Antibody Fv design against a bacterial copper-exporting P-type ATPase A

Target sequence: MLKLKVEGMTCNHCVMAVKKALSRGPGVERAEVSLERGEALVEGNADPKALIQAVEAEGYRAEVLA

Starting antibody: VH: QVQLQQSGAELAKPGASVNLSCKASGYTFTSYIMHWVKQRPGQGLEWIGYIYPGSGYTSYNQQFKDKATLTADKSSSTAYMQLSRLTYEDSSVYYCARQTRLSDPDSDYGLVWGTGTTVTVSS VL: DVLMTQIPLSLPVSLGDQASISCRSSQNLQDDDGINFLEWYLQKPGQSPKLLIYKASNRASGVPDRFSGSGSGTDFTLKISRVEAEDLGVYYCFQDWHLPDTFGSGTKLEIK

The two are predicted to dock like this:
Amino acid sequence: MLKLKVEGMTCNHCVMAVKKALSRGPGVERAEVSLERGEALVEGNADPKALIQAVEAEGYRAEVLA
Amino acid sequence: QVQLQQSGAELAKPGASVNLSCKASGYTFTSYIMHWVKQRPGQGLEWIGYIYPGSGYTSYNQQFKDKATLTADKSSSTAYMQLSRLTYEDSSVYYCARQTRLSDPDSDYGLVWGTGTTVTVSS
Amino acid sequence: DVLMTQIPLSLPVSLGDQASISCRSSQNLQDDDGINFLEWYLQKPGQSPKLLIYKASNRASGVPDRFSGSGSGTDFTLKISRVEAEDLGVYYCFQDWHLPDTFGSGTKLEIK
């Protein structure tokens, strides 16, 4: 279980973009994205660096929280 | 509006390399994913991979990871694909295609395609 | 990899006919919010592909309403209610939910 801080999400379209980027990540089983908290919760066995890069490819900033 | 102008036809010998270019206009180049796609003569479309020009992040189809190298030059709004160690099987039309972001409201979600570059590998 | 199977591979029609093209994916293309990441493209002879339908059923801007997309999950259909000469070419389905992104094998719409 991995938690990311995601900066720059301002609408539901942003949430969909981040959720898609994370959900396609190798080893990801499920991703939940909260617009209100600016956070994503990722289930599975995924490399955090790859997830950050995928989110940043969508134009957002991401970092690991836990 | 969105235009992707690709470089002209390439004639190359087996074993050589070529560098294909895709010049973008009509949008913020660094904010959108750019895909590359191969189409062999009389055959379908194969996804090569994409680059995010804002960061240089790339994702490759495993088939192409030792064949194609994707780069981008932010200052000229140009994406590049280098094809290495060419064989006759690399003779194809190669497209760049910009992906619309899901975060863009009121936009068609999908690919806007470039003009295509024909690569011919011949002795 | 997600295999995208299109049926038929060749579809000869008369102008004014209805045409129907099937695309089946080997894996589910629907996310947990119900969005289907399936697109349809038309490549006319000598041209680049152009977007017709996105998210399985939404017509792209400028696409005539005689084109419609339907389906969900693994089974998708493109219909043309009245084929016109400008509709001739090769139709591809495309998925971008699973990496690597994959195209269908193509369906050639041609005049018989």

The site is a largely helical face where Met16 and Ala57 offer nonpolar surface among basic Lys19, Lys20 and Arg24 and acidic Glu56 and Glu58. The antibody's heavy and light chain residues carry H: and L:, target residues have no prefix, and numbering is sequential along each chain. All structures and outcomes come from computation, not experiment. The baseline is the best design so far, and each variant is built on it and compared with it.

Q: What does H:Tyr52Arg + H:Asp106Phe + L:Asp32Glu + L:Asp96Val do?

A: It is predicted to bind much more weakly, with no reliable binding pose. In the baseline, H:Tyr52 rests against Glu56 and Ala57, L:Asp32 pairs with Lys19, and L:Asp96 with Lys20. Valine cannot form that salt bridge, but no single edit can be blamed.

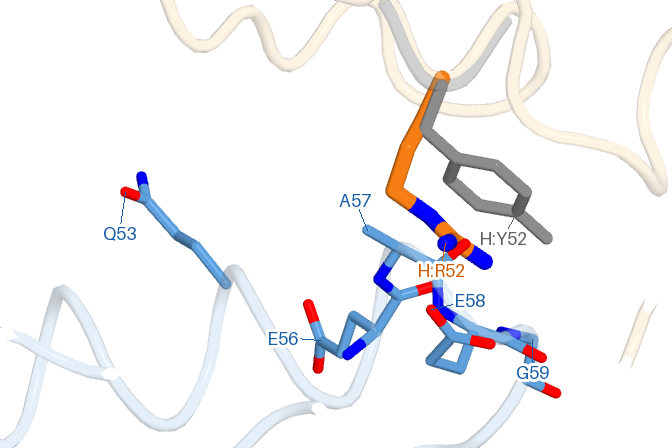
H:Tyr52Arg is overlaid on the baseline pose near Glu56 and Ala57, with the old side chain gray, the new one orange and target residues blue. Each close-up shows one of several predicted models, with close polar atoms joined by dashes; the text counts only contacts that most of the models share.

Q: How does L:Asp32His + L:Asp33Asn fare?

A: Predicted affinity falls sharply, and the pose is again uncertain. Both edits remove negative charge from CDR-L1, which plausibly matters because L:Asp32 formed a salt bridge with Lys19.

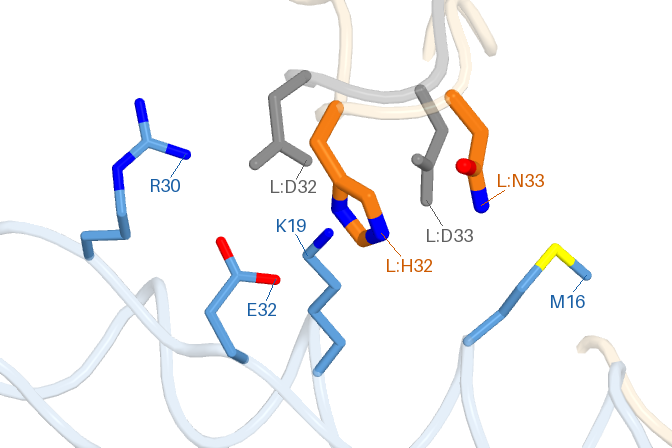
L:Asp32His + L:Asp33Asn is overlaid on the baseline pose near Met16 and Lys19.

Q: What about H:Ser59Ile, in CDR-H2?

A: This variant is predicted to bind more tightly and becomes the baseline. Neither side chain touches the target consistently here, so contacts leave the gain unexplained.

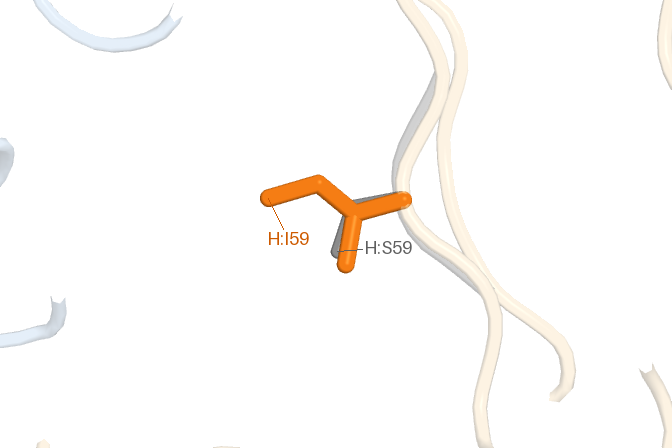
H:Ser59Ile is shown with no target residue close enough to draw.

Q: What comes of L:Ile35Val + L:Trp97Ser?

A: It is expected to be a stronger binder, and both edits are kept. Valine retains the contact with Met16, while serine gives up tryptophan's contacts with Lys20 and Ser23 and only grazes Arg24. L:Phe37 now reaches Met16, so smaller side chains may let the loops settle closer.

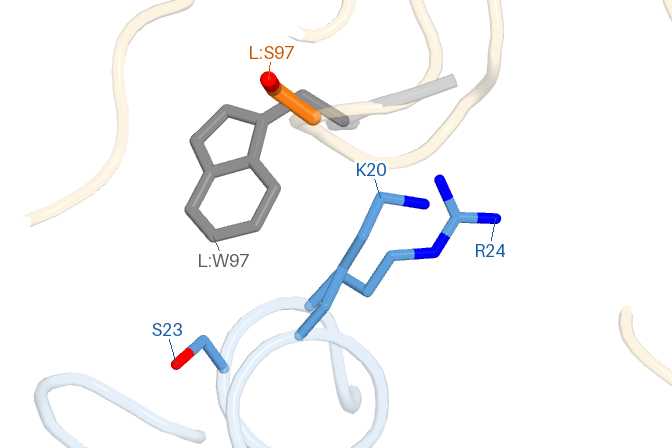
L:Trp97Ser is shown with Lys20, Ser23 and Arg24.

Q: What does H:Ser107Lys do in CDR-H3?

A: Predicted affinity is about the same, so the baseline stands. Neither residue engages the target, though L:Phe37 slips off Met16.

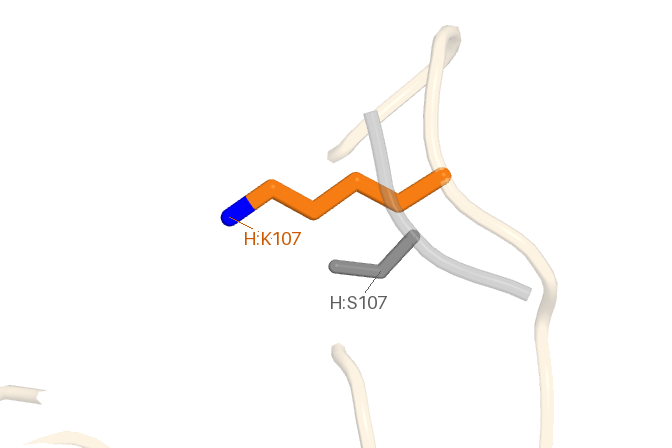
H:Ser107Lys is shown without nearby target residues.

Q: And H:Ile33Met + H:Tyr50Ser + H:Tyr57Phe + L:Asp33Ser?

A: The variant is predicted to bind worse. Methionine preserves the contact with Ala57, and phenylalanine those with Gln53 and Ala54. However, L:Asp33's salt bridge to Lys19 disappears, as does H:Tyr50's faint touch on Arg24. The lost charge pair is a plausible cause.

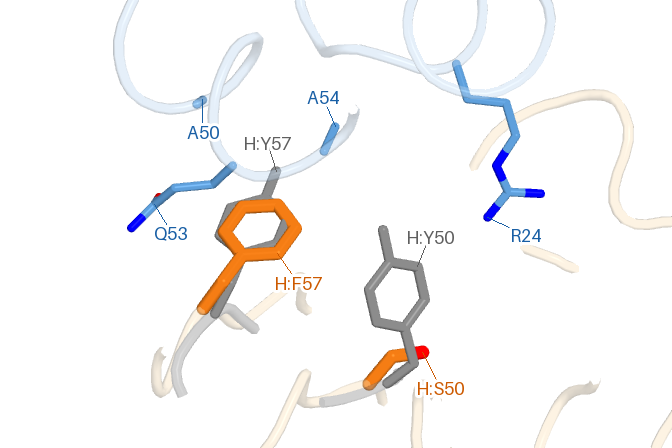
H:Tyr57Phe and H:Tyr50Ser are shown with Arg24, Ala50, Gln53 and Ala54.

Q: What follows from H:Asp106Asn?

A: Predicted binding is essentially unchanged, and the edit is set aside. This CDR-H3 position makes no lasting contact, charged or neutral, although H:Tyr52 gains a hydrogen bond to the Glu56 backbone.

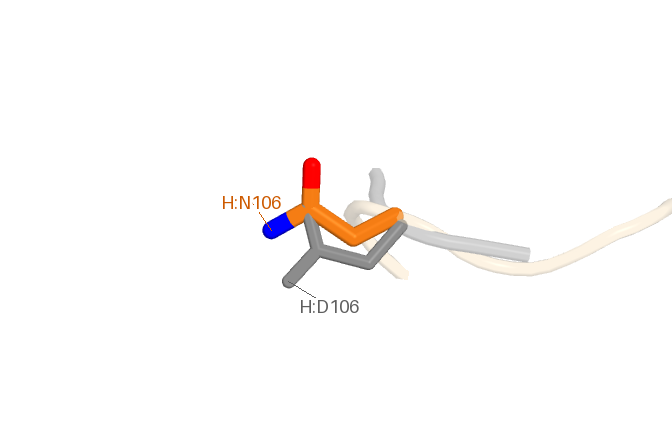
H:Asp106Asn is shown with no target residue in range.

Q: How does H:Gln99Glu, in CDR-H3, turn out?

A: It is expected to be a weaker binder. Glutamine only brushed Glu58, whereas glutamate puts a like charge beside it, probably without compensation in this pose. The L:Asp33 bridge to Lys19 and the L:Phe37 contact with Met16 also go.

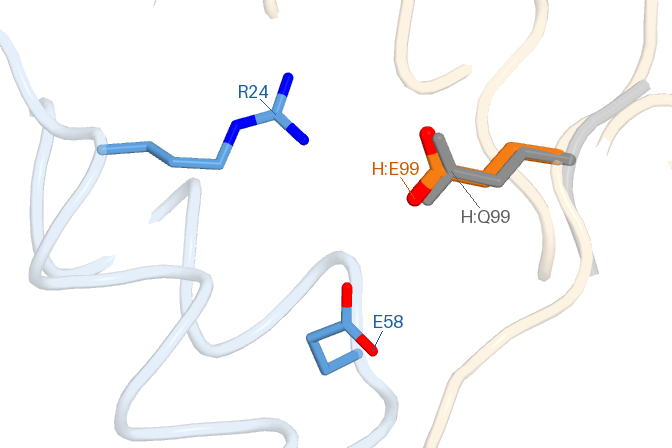
H:Gln99Glu is shown with Arg24 and Glu58.

Q: What happens with H:Tyr109Glu?

A: Predicted affinity drops steeply. Tyrosine hydrogen-bonded to Lys20, but glutamate bonds to His13 instead, and H:Leu102 leaves Met16 and Lys20. The tyrosine appears to help position CDR-H3, a job that charge alone does not do.

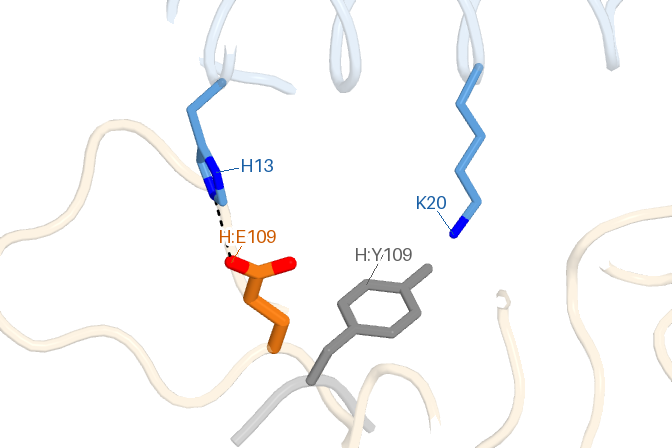
H:Tyr109Glu is shown with His13 and Lys20.

Q: What about H:Tyr52Asp + H:Ser55Ala + H:Tyr57Phe + H:Leu102Met?

A: This variant is predicted to bind far worse, and no dependable pose emerges. Aspartate replaces a ring that lay against acidic Glu56, and methionine replaces the leucine nestled among Met16, Ala17 and Lys20. Either could disrupt the fit.

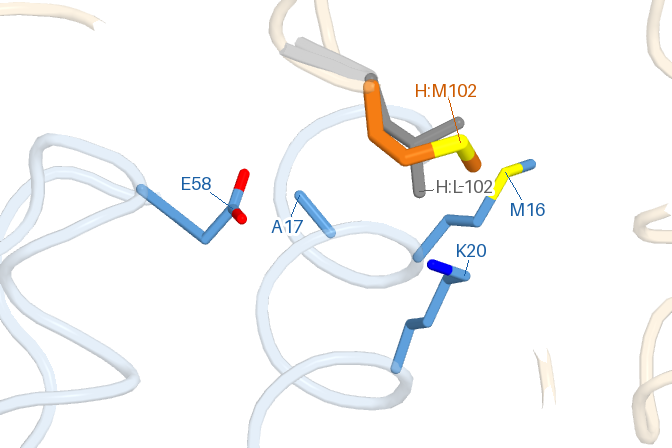
H:Leu102Met is overlaid on the baseline pose with Met16, Ala17, Lys20 and Glu58.

Q: How does H:Gln99Glu + H:Asp106Asn + H:Asp108Pro + L:Asp31Ser fare?

A: Predicted affinity rises, and all four edits enter the baseline. H:Glu99 remains near Glu58 but now forms a salt bridge with Arg24, which may offset the repulsion. The other new residues make no regular contact, while CDR-H2 gains contacts with Gln53 and Lys49. Since H:Gln99Glu alone was unfavorable, the credit belongs to the combination.

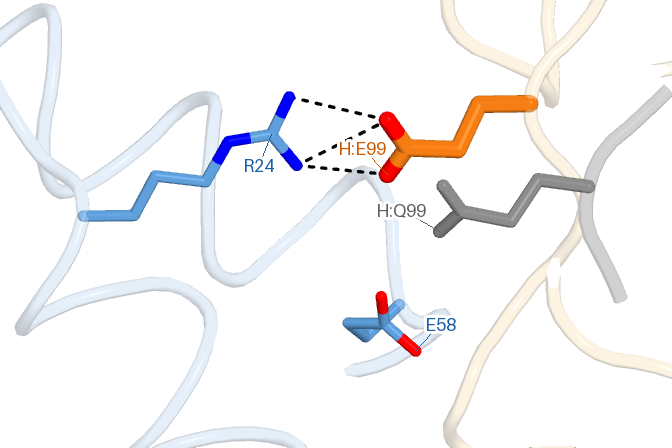
H:Gln99Glu is shown with Arg24 and Glu58.

Q: What does H:Asp104Gly do?

A: The variant is expected to be a much weaker binder, and its pose is unresolved. Aspartate only skimmed His13, too little to explain this. Glycine may make CDR-H3 too flexible.

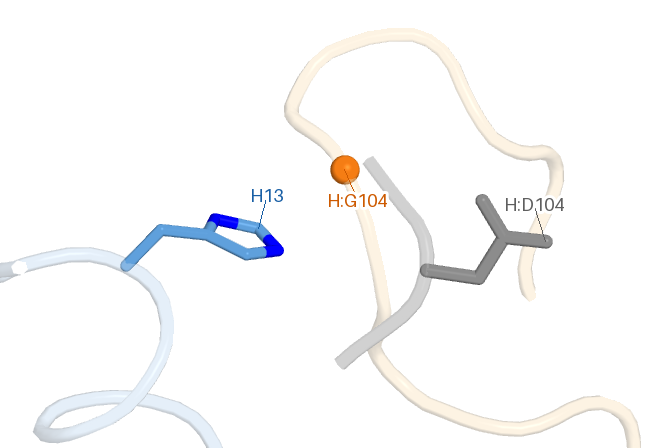
H:Asp104Gly is overlaid on the baseline pose beside His13.

Q: And L:Lys55Glu, in CDR-L2?

A: It is predicted to bind much more weakly. A glancing contact with His13 becomes one with Met16, and CDR-H2 loses contacts with Gln53 and Lys49. The charge reversal seems to shift the whole pose, though the local contacts do not say why.

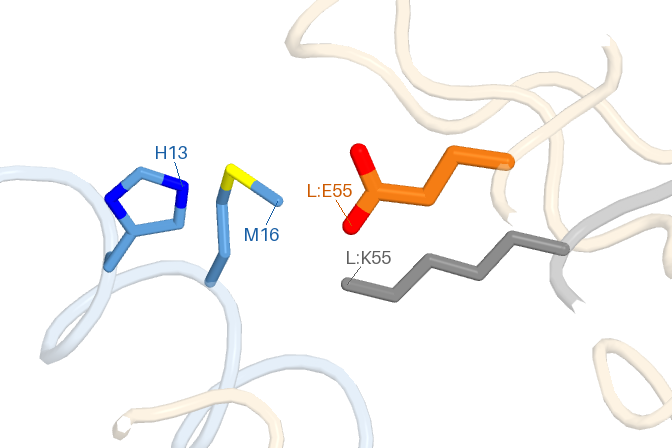
L:Lys55Glu is shown with His13 and Met16.

Q: What does H:Ser107Lys do on the current baseline?

A: This time it is predicted to bind better and is kept. Lysine still makes no stable target contact, and L:Asp96 loses a backbone hydrogen bond to Arg24, so contacts offer no explanation. The nearby edits at H:106 and H:108 may have changed what the loop prefers.

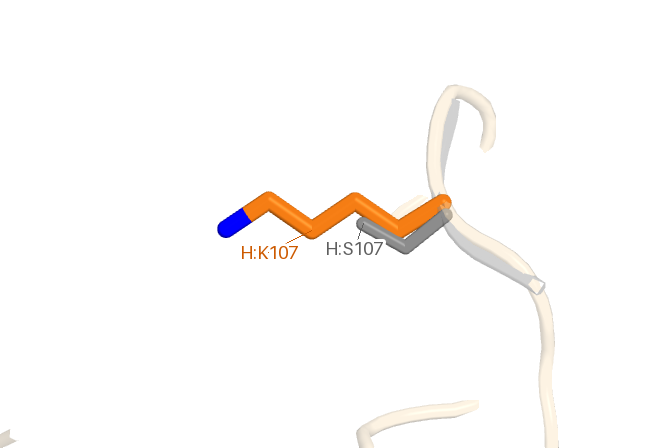
H:Ser107Lys is shown with no target residue near enough to include.

Q: What comes of L:Asp101Ala, in CDR-L3?

A: Predicted affinity rises, making this the baseline. Alanine gives up a salt bridge with Arg24, but H:Tyr50 now lies against Gln53 and hydrogen-bonds to it, and H:Tyr52 meets Glu56. With H:Glu99 available to pair with Arg24, the aspartate may have been dispensable.

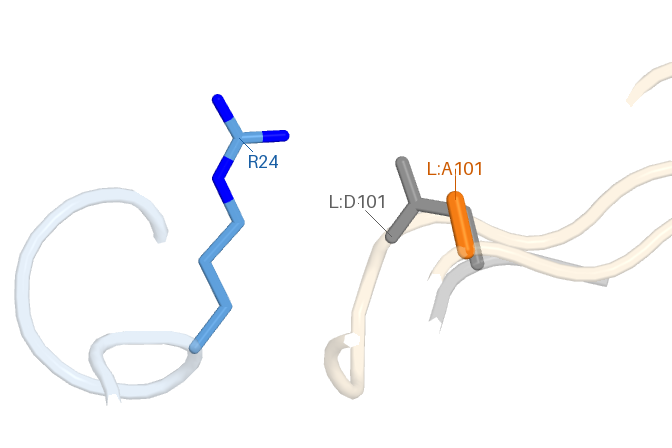
L:Asp101Ala is shown with Arg24.

Q: How does H:Tyr57Asp + H:Tyr109Phe turn out?

A: It is predicted to bind far worse. H:Tyr57 hydrogen-bonded to Asp47 and covered Lys49, Ala50 and Gln53, a stretch the short aspartate scarcely reaches. Phenylalanine lacks the hydroxyl that bonded to Lys20. Both losses probably contribute.

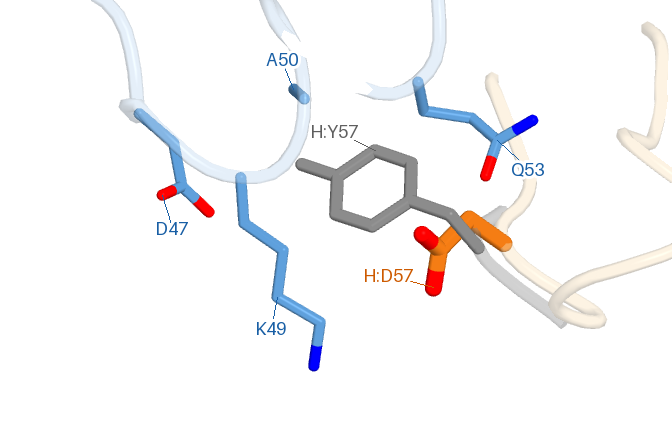
H:Tyr57Asp is shown with Asp47, Lys49, Ala50 and Gln53.

Q: What about H:Tyr50Thr + L:Phe37Trp?

A: A weaker binder is expected. Threonine loses tyrosine's grip on Gln53. Tryptophan keeps the Lys20 contact and adds Met16, but H:Leu102 comes away from Met16, perhaps crowded by the larger ring.

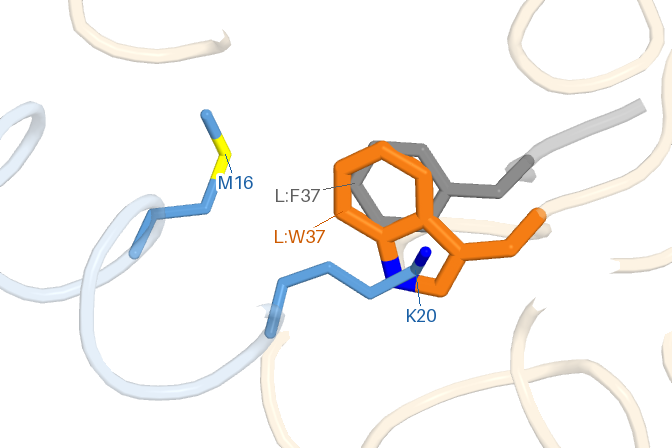
L:Phe37Trp is shown with Met16 and Lys20.

The best design carries H:Ser59Ile + H:Gln99Glu + H:Asp106Asn + H:Ser107Lys + H:Asp108Pro + L:Asp31Ser + L:Ile35Val + L:Trp97Ser + L:Asp101Ala. It is predicted to bind much more tightly than the starting antibody, in a confidently modelled pose.

Its sequence is: VH: QVQLQQSGAELAKPGASVNLSCKASGYTFTSYIMHWVKQRPGQGLEWIGYIYPGSGYTIYNQQFKDKATLTADKSSSTAYMQLSRLTYEDSSVYYCARETRLSDPNKPYGLVWGTGTTVTVSS VL: DVLMTQIPLSLPVSLGDQASISCRSSQNLQSDDGVNFLEWYLQKPGQSPKLLIYKASNRASGVPDRFSGSGSGTDFTLKISRVEAEDLGVYYCFQDSHLPATFGSGTKLEIK

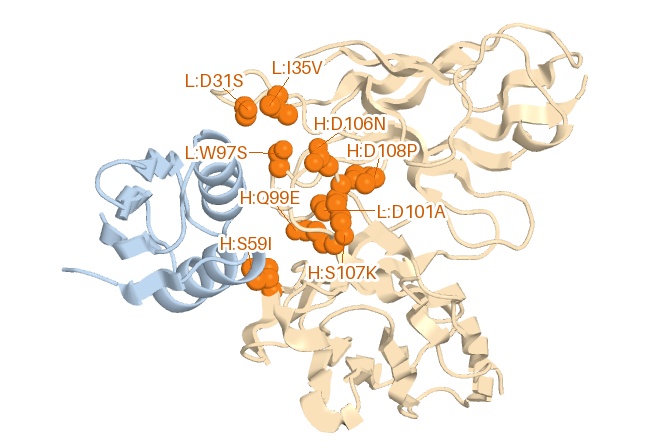
The final complex is shown with the target pale blue, the antibody pale orange and the changed side chains as orange spheres.

Q: What does this target want from a binder?

A: The predictions favor tyrosines at H:50, H:52 and H:57 along the stretch from Asp47 to Ala57, and at H:109 to hydrogen-bond with Lys20. Nonpolar H:Leu102, L:Val35 and L:Phe37 cover Met16 and Lys20, while H:Ile59 meets Pro26 and H:Ser103 hydrogen-bonds to Glu58. The basic residues suit well-placed acids: L:Asp32 or L:Asp33 for Lys19, L:Asp96 for Lys20 and Arg24, and H:Glu99 for Arg24, though only alongside its companion edits. Small, neutral side chains are favored at L:97 and L:101.

The predictions disfavor glycine at H:104, glutamate at L:55 or H:109, and an uncompensated acid beside Glu58. Variants that replace CDR-H2 tyrosines or neutralize L:Asp32 or L:Asp33 also fare worse, though each bundles several edits.